The target was the bacterial CRISPR-associated endoribonuclease Cas2, with this sequence: MDLLVAYDVETVTPEGQRRLRRVARICEAYGHRVQESVFVVVCRETDKVRFVAALQEVIDPTQDSVRIYRLPAYALNDVEHLGKSRPVDPRGALVI

The site spanned helices, neighbouring strands and loops, including the target's C-terminal tail, and it mixed charged and nonpolar side chains. The binder was a nanobody, which started from this sequence: QLQLVESGGGLVQAGGSMRLSCAASGTFDILTMGWHRQAPGKQRELVAKILNGLAFYDDSVKGRFTISRDNTKNTVYLQMNSLKVEDTAVYYCAAILFSDLLDGYWGQGTQVTVSS

Backbone model:
Amino acid sequence: MDLLVAYDVETVTPEGQRRLRRVARICEAYGHRVQESVFVVVCRETDKVRFVAALQEVIDPTQDSVRIYRLPAYALNDVEHLGKSRPVDPRGALVI
Amino acid sequence: QLQLVESGGGLVQAGGSMRLSCAASGTFDILTMGWHRQAPGKQRELVAKILNGLAFYDDSVKGRFTISRDNTKNTVYLQMNSLKVEDTAVYYCAAILFSDLLDGYWGQGTQVTVSS
Repeated sequence: MDLLVAYDVETVTPEGQRRLRRVARICEAYGHRVQESVFVVVCRETDKVRFVAALQEVIDPTQDSVRIYRLPAYALNDVEHLGKSRPVDPRGALVI
Repeated sequence: QLQLVESGGGLVQAGGSMRLSCAASGTFDILTMGWHRQAPGKQRELVAKILNGLAFYDDSVKGRFTISRDNTKNTVYLQMNSLKVEDTAVYYCAAILFSDLLDGYWGQGTQVTVSS
């Protein structure tokens, strides 16, 4: 299944910044960054269960949000891109 | 502990092709495998990764490089075509395990040199 994952992690505190890095790391492990806080994830149902559980262990549900949209199969191949050809995150390139 | 062993690097002329291989040792359940490279004086950068049969590429190699994975052998391949001098780097295999999502595993690296 194909998922679009968008998160908003409160980063005012050092604890929030740590949560942001861990959320980003889990998303990188299961998927690929398409925007600063937006990932695509391709997985089986059992992988989704593990992915959601990993995120739940890291986020603070009173301060953070994660939205997970299930996409139809064709959606990842039907993308209109405007602006920069691709966002580049040098720190993201150093994480597996 | 998981070990990754790269092979297939070497010297090639610009416009040529080369295939890298990376075999993972052991019985670990690997979520993601991929390739990074580090050119002299530059930071290590993602080249390609493969996850559940879907491949992702850096823009600089898209259309020229192809990543594939043989899950039965826990081996990932990088087919590099239309090589450019700018592709010269040490290429590193990388993996993330289901059991350890926050750390990555790296191979020793293999040198790829593209001569003009």

Residues are numbered sequentially along each chain, not by an antibody scheme. All structures and effects came from computational predictions of the interface, and none was measured. Each variant was compared with its parent, the best design up to that point.

The first mutation was G104R, in CDR3, and the predicted hold on the target became tighter. The starting design had no reliably modelled position on Cas2. In the variant, Arg104 lay against the target's Arg25, hydrogen-bonded to its backbone and formed a salt bridge with the target's Glu28. Glycine has no side chain to offer this helix, and the new contacts apparently outweighed the cost of bringing two arginines together. This variant became the parent.

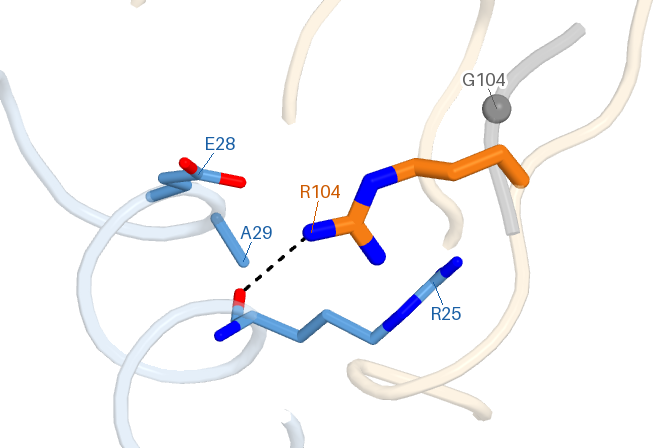
G104R, with the old residue in gray, the new side chain in orange and the target's Arg25, Glu28 and Ala29 in blue. The close-ups each come from a single predicted structure, whose polar contacts are dashed; some don't hold up in repeat predictions, and the text doesn't count them.

For F98N with R104T, both in CDR3, the predicted call was worse. The parent's Phe98 only grazed the target's Tyr30, Arg44, Asp47 and Arg50, while Arg104 engaged the target's Arg25 and Glu28. The variant could not be placed with confidence. Threonine lacks arginine's reach and charge, which offered a plausible explanation, but this pair did not separate the two mutations.

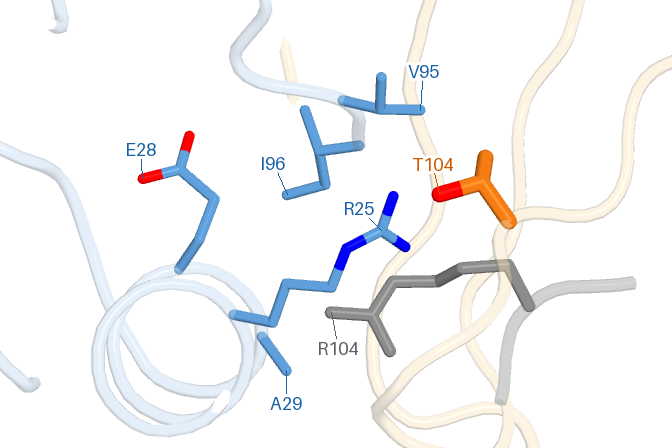
R104T beside the target's Arg25, Glu28, Ala29, Val95 and Ile96.

With L101D and L102Q, the modelled hold loosened sharply. In the parent's CDR3, Leu101 rested on the target's Ile26, Ala29 and Tyr30, and Leu102 on its Arg22 and Ile26. No dependable binding mode remained. Polar groups are costly to bury against such a largely nonpolar helix face, which probably accounted for the loss, although either mutation could have dominated.

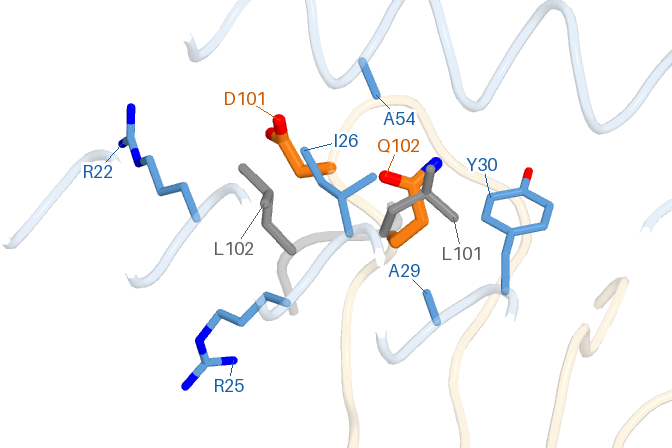
L101D and L102Q laid onto the parent's pose, near the target's Arg22, Arg25, Ile26, Ala29 and Tyr30.

The next change was L102V alone, and the predicted hold was far looser. Besides touching the target's Arg22 and Ile26, Leu102 had made a hydrogen bond from its own backbone to the target's Arg25. With valine, the binder's placement became uncertain. Nonpolar character was evidently not enough: the shorter side chain, branched next to the backbone, may have fallen short of the helix or altered the loop's shape.

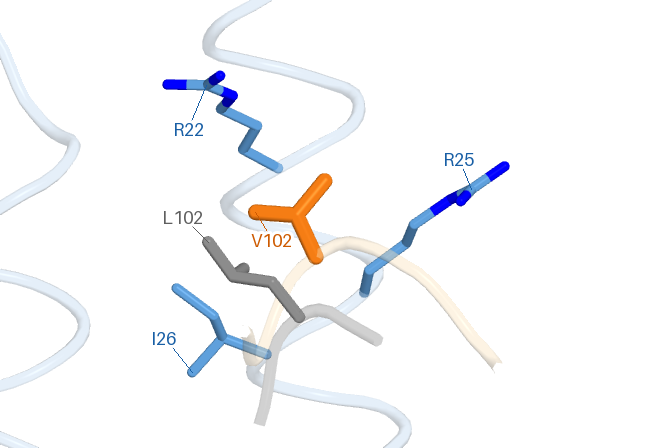
L102V with the target's Arg22, Arg25 and Ile26.

F98A drew a computed call of no real difference. The light contacts of Phe98 with the target's Tyr30, Arg44, Asp47 and Arg50 gave way to an alanine with no consistent partner. The binder shifted, and its Asp59 gained a salt bridge with the target's Arg86. The ring seemed dispensable, though that new pairing could have masked a small loss. The parent was kept.

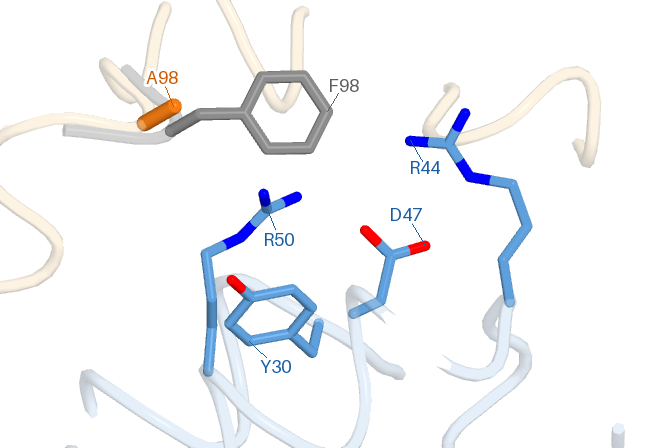
F98A among the target's Tyr30, Arg44, Asp47 and Arg50.

With R104D, the binder's predicted hold loosened. Arginine's hydrogen bond to the target's Arg25 and salt bridge with its Glu28 were replaced by no clearly defined interface. Aspartate is short, cannot donate that hydrogen bond and would bring negative charge toward Glu28, any of which could have contributed.

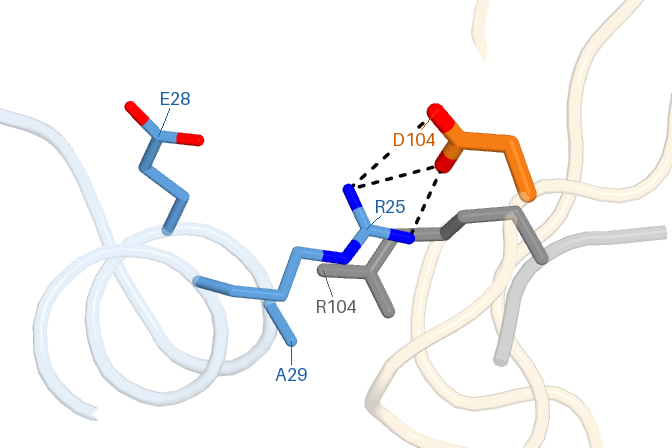
R104D next to the target's Arg25, Glu28 and Ala29.

In CDR1 the mutation was L31F, and the expected hold became much looser. Leu31 had sat against the target's Ala29 and Tyr30, whereas the phenylalanine variant found no settled position. Both side chains are hydrophobic, so shape was the likelier problem, with a broad, rigid ring fitting poorly where leucine had lain.

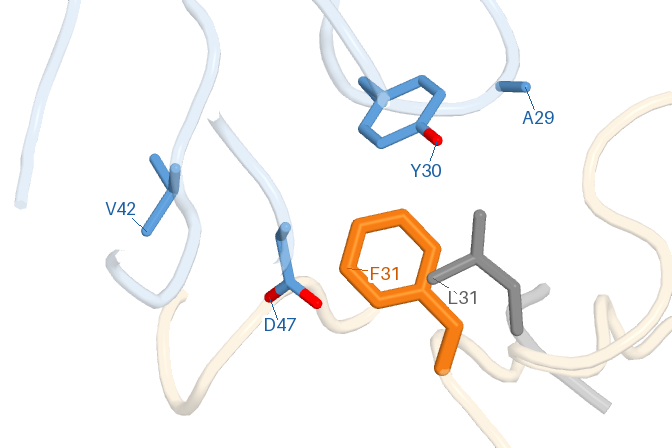
L31F with the target's Ala29, Tyr30, Val42 and Asp47.

For I96L, in the binder's CDR3, the predicted call was far worse. The binder's Ile96 had pressed on the target's Ala29, and after the swap the complex could no longer be modelled reliably. That contact alone hardly explained so large an effect from a side chain of equal size. Isoleucine's branch near the backbone may have mattered for a close fit or for supporting the loop.

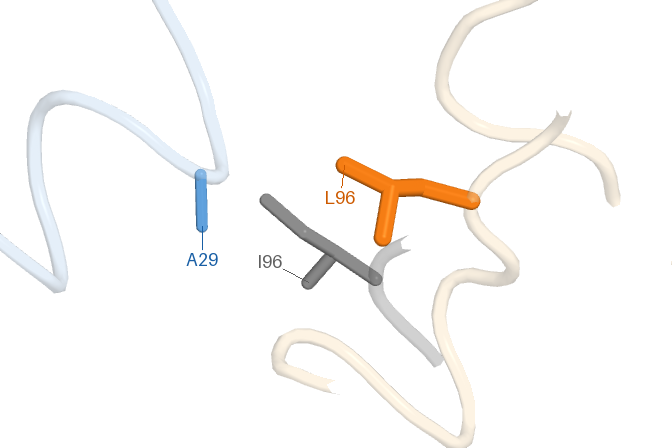
The binder's I96L mutation beside the target's Ala29.

With R104Y, the computed hold weakened. Arg104 had reached both the target's Arg25 backbone and its Glu28, while tyrosine left the docking in doubt. Tyrosine is large and can donate a hydrogen bond, but it is neutral and stiff, which suggested that bulk could not stand in for a flexible, positively charged side chain.

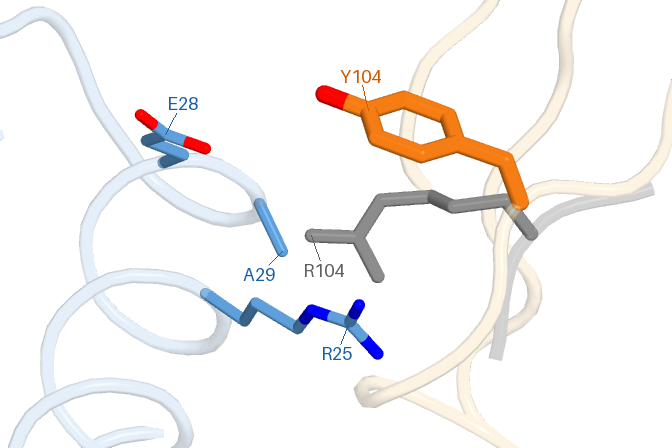
R104Y near the target's Arg25, Glu28 and Ala29.

The change in CDR2 was L54R, and its predicted effect was a tighter hold. Leu54 had leaned on Val42, in a target strand. Arg54 kept that contact and added a salt bridge with the target's Asp2, while the binder's Asn52 gained a hydrogen bond to the target's Asp47. Arginine probably suited this spot because its hydrocarbon stem could cover the valine while its tip reached the acid. The variant, carrying G104R and L54R, became the parent.

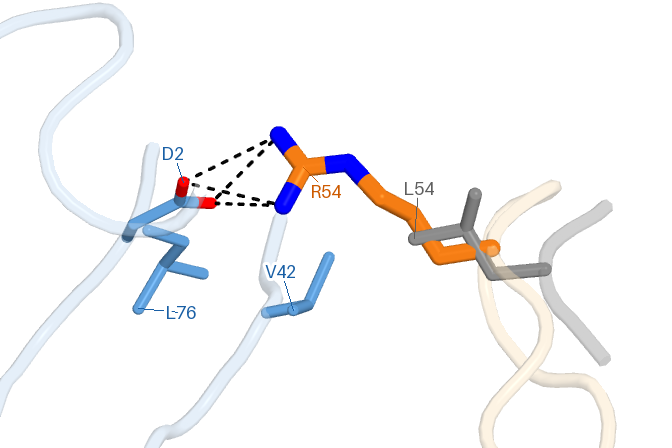
L54R with the target's Asp2, Val42 and Leu76.

For F98V, the modelled call was about the same. Val98 settled against the target's Arg50, in place of phenylalanine's glancing contacts with that residue and its neighbours. Like the alanine variant, this suggested that position 98 did not need an aromatic ring. The mutation was not carried forward.

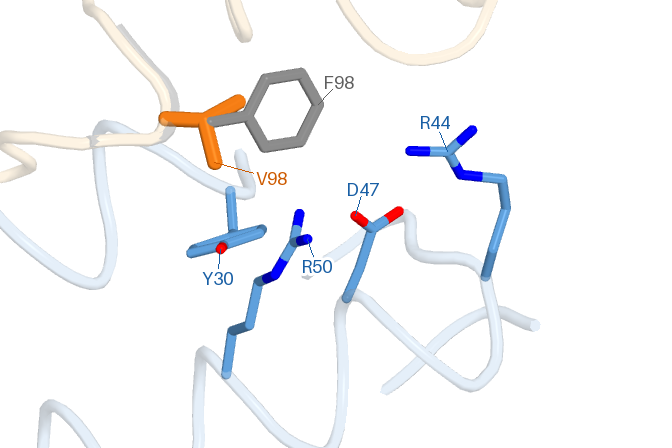
F98V among the target's Tyr30, Arg44, Asp47 and Arg50.

With Y57S, in CDR2, the predicted hold was essentially unchanged. Tyr57 had only brushed the target's His32, and Ser57 made no lasting contact. There was apparently little to lose at this edge of the interface, and the parent stayed as it was.

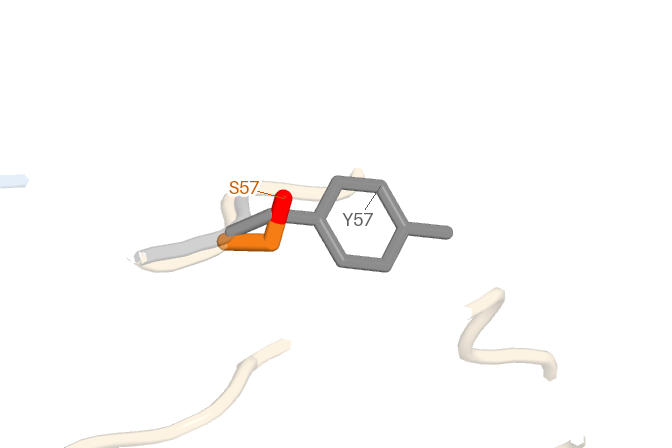
Y57S, with no target residue close enough to be drawn.

The mutations L51D and L101M came together, and the computed hold was far looser. Leu51 in CDR2 had covered the target's Tyr30 and Gly31, and Leu101 in CDR3 its Ile26, Ala29 and Tyr30. The variant had no trustworthy placement. Burying aspartate's charge beside the target's Tyr30 looked the likelier cause, since methionine remains nonpolar, but neither mutation was tested alone.

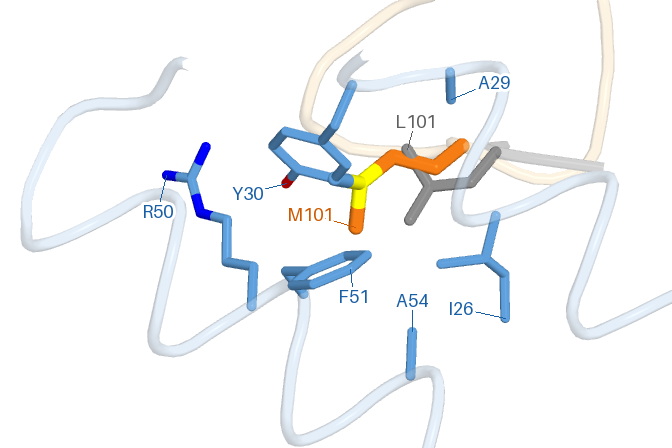
L101M near the target's Ile26, Ala29, Tyr30, Arg50, Phe51 and Ala54.

G34F, in CDR1, drew a predicted call of no appreciable difference. Neither glycine nor phenylalanine engaged the target consistently. Elsewhere, the binder's Leu51 picked up contact with the target's Val42, and the binder's Lys49 ceased to lie against the target's His32. The ring seemed to be accommodated through small, offsetting adjustments, and it was not kept.

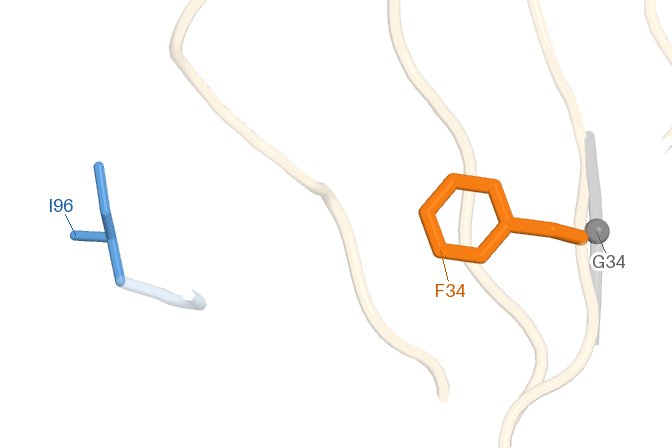
G34F with the target's Ile96.

With A95F, at the base of CDR3, the expected hold stayed about the same. Position 95 had no persistent contact with the target before or after, so the extra nonpolar surface presumably found nothing on Cas2 to cover. The parent retained alanine.

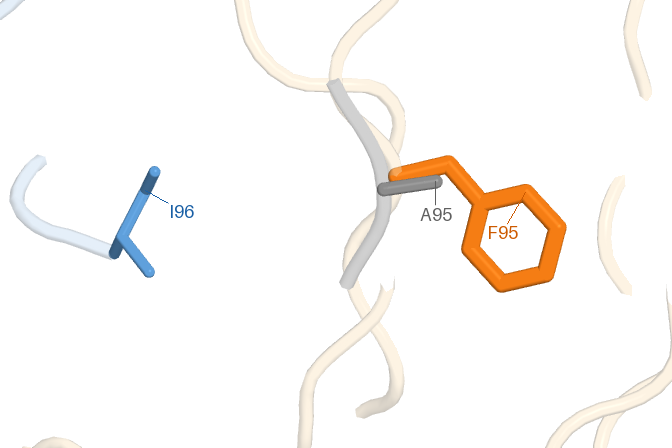
A95F with the target's Ile96.

The next mutation was R104V, and the modelled hold was looser. Val104 still touched the target's Arg25 but lost the hydrogen bond to its backbone and the salt bridge with the target's Glu28. The binder's Lys49 paired with Glu28 instead, without making up the difference. Nonpolar contact alone appeared insufficient at position 104, in keeping with the other replacements of this arginine.

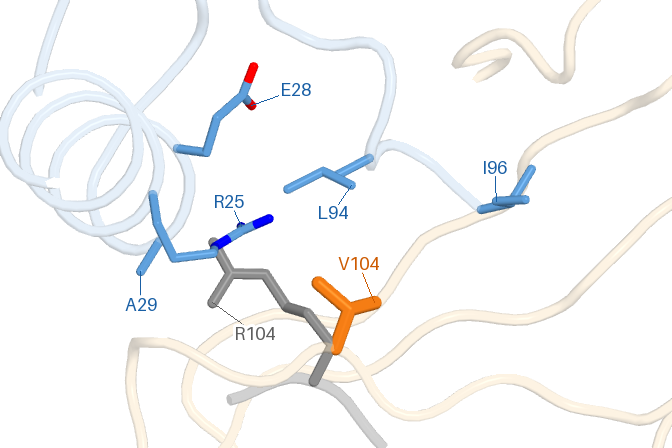
R104V beside the target's Arg25, Glu28, Ala29, Leu94 and Ile96.

For L51V with L101P, the predicted call was better. Both new residues lay against the target's Tyr30, with position 51 giving up the target's Gly31 and position 101 its Ile26 and Ala29. The binder's Lys49 gained a salt bridge with the target's Glu28 as Arg104 lost its own. The binder's Phe98 settled onto the target's Asp47, and its Asn52 lost hydrogen bonds to that aspartate and to the target's Val42 backbone. These exchanges did not clearly explain the gain. Proline may have stiffened CDR3 in a useful shape, or valine may have allowed a closer approach, but neither could be credited alone. Both were carried forward.

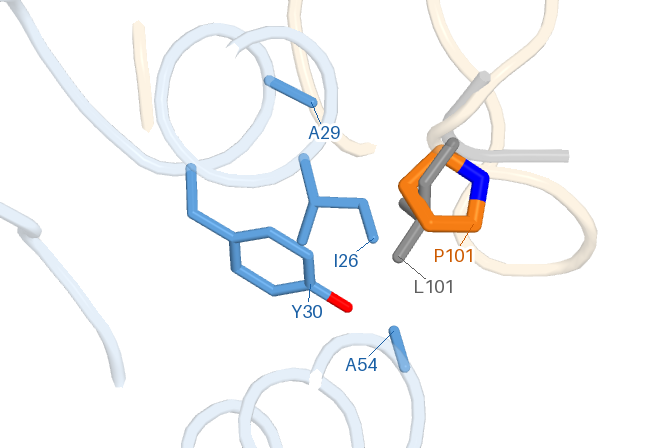
L101P with the target's Ile26, Ala29, Tyr30 and Ala54.

That variant was the best overall, and it was predicted to be far better than the start. It carried L51V, L54R, L101P and G104R, giving this sequence: QLQLVESGGGLVQAGGSMRLSCAASGTFDILTMGWHRQAPGKQRELVAKIVNGRAFYDDSVKGRFTISRDNTKNTVYLQMNSLKVEDTAVYYCAAILFSDPLDRYWGQGTQVTVSS

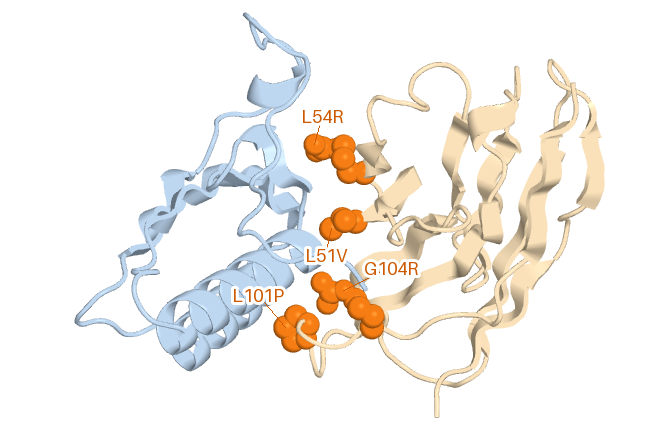
The whole final complex, with the target in pale blue, the binder in pale orange and the side chains that differ from the start as orange spheres.

Taken together, the predictions favored a closely fitted nonpolar surface over the target helix running from Arg22 to Tyr30. The binder supplied it with Leu31, Val51, Ile96, Pro101 and Leu102, the valine and proline being supported only as a pair. Exact shape seemed to matter, since even the conservative mutations L31F, I96L and L102V each caused a large predicted loss.

Around that patch, the predictions favored long, positively charged side chains. Arg54 covered the target's Val42 and reached its Asp2. Arginine outranked every other residue tried at position 104, where in the final model it kept its hydrogen bond to the target's Arg25 backbone while the binder's Lys49 paired with the target's Glu28. That model also placed the binder's Phe56 on the target's His32 and Val42, and the framework residues His36, Gln43, Arg44 and Trp106 along the target's tail from Leu94 to Ile96, although no variant tested those contacts.

Binder positions 34, 57, 95 and 98 accepted the single mutations tried without predicted benefit. The changes to avoid were reshaping the side chains at 31, 96 or 102, replacing Arg104 and, on the evidence of paired mutations, putting acidic or polar residues at 51, 101 or 102.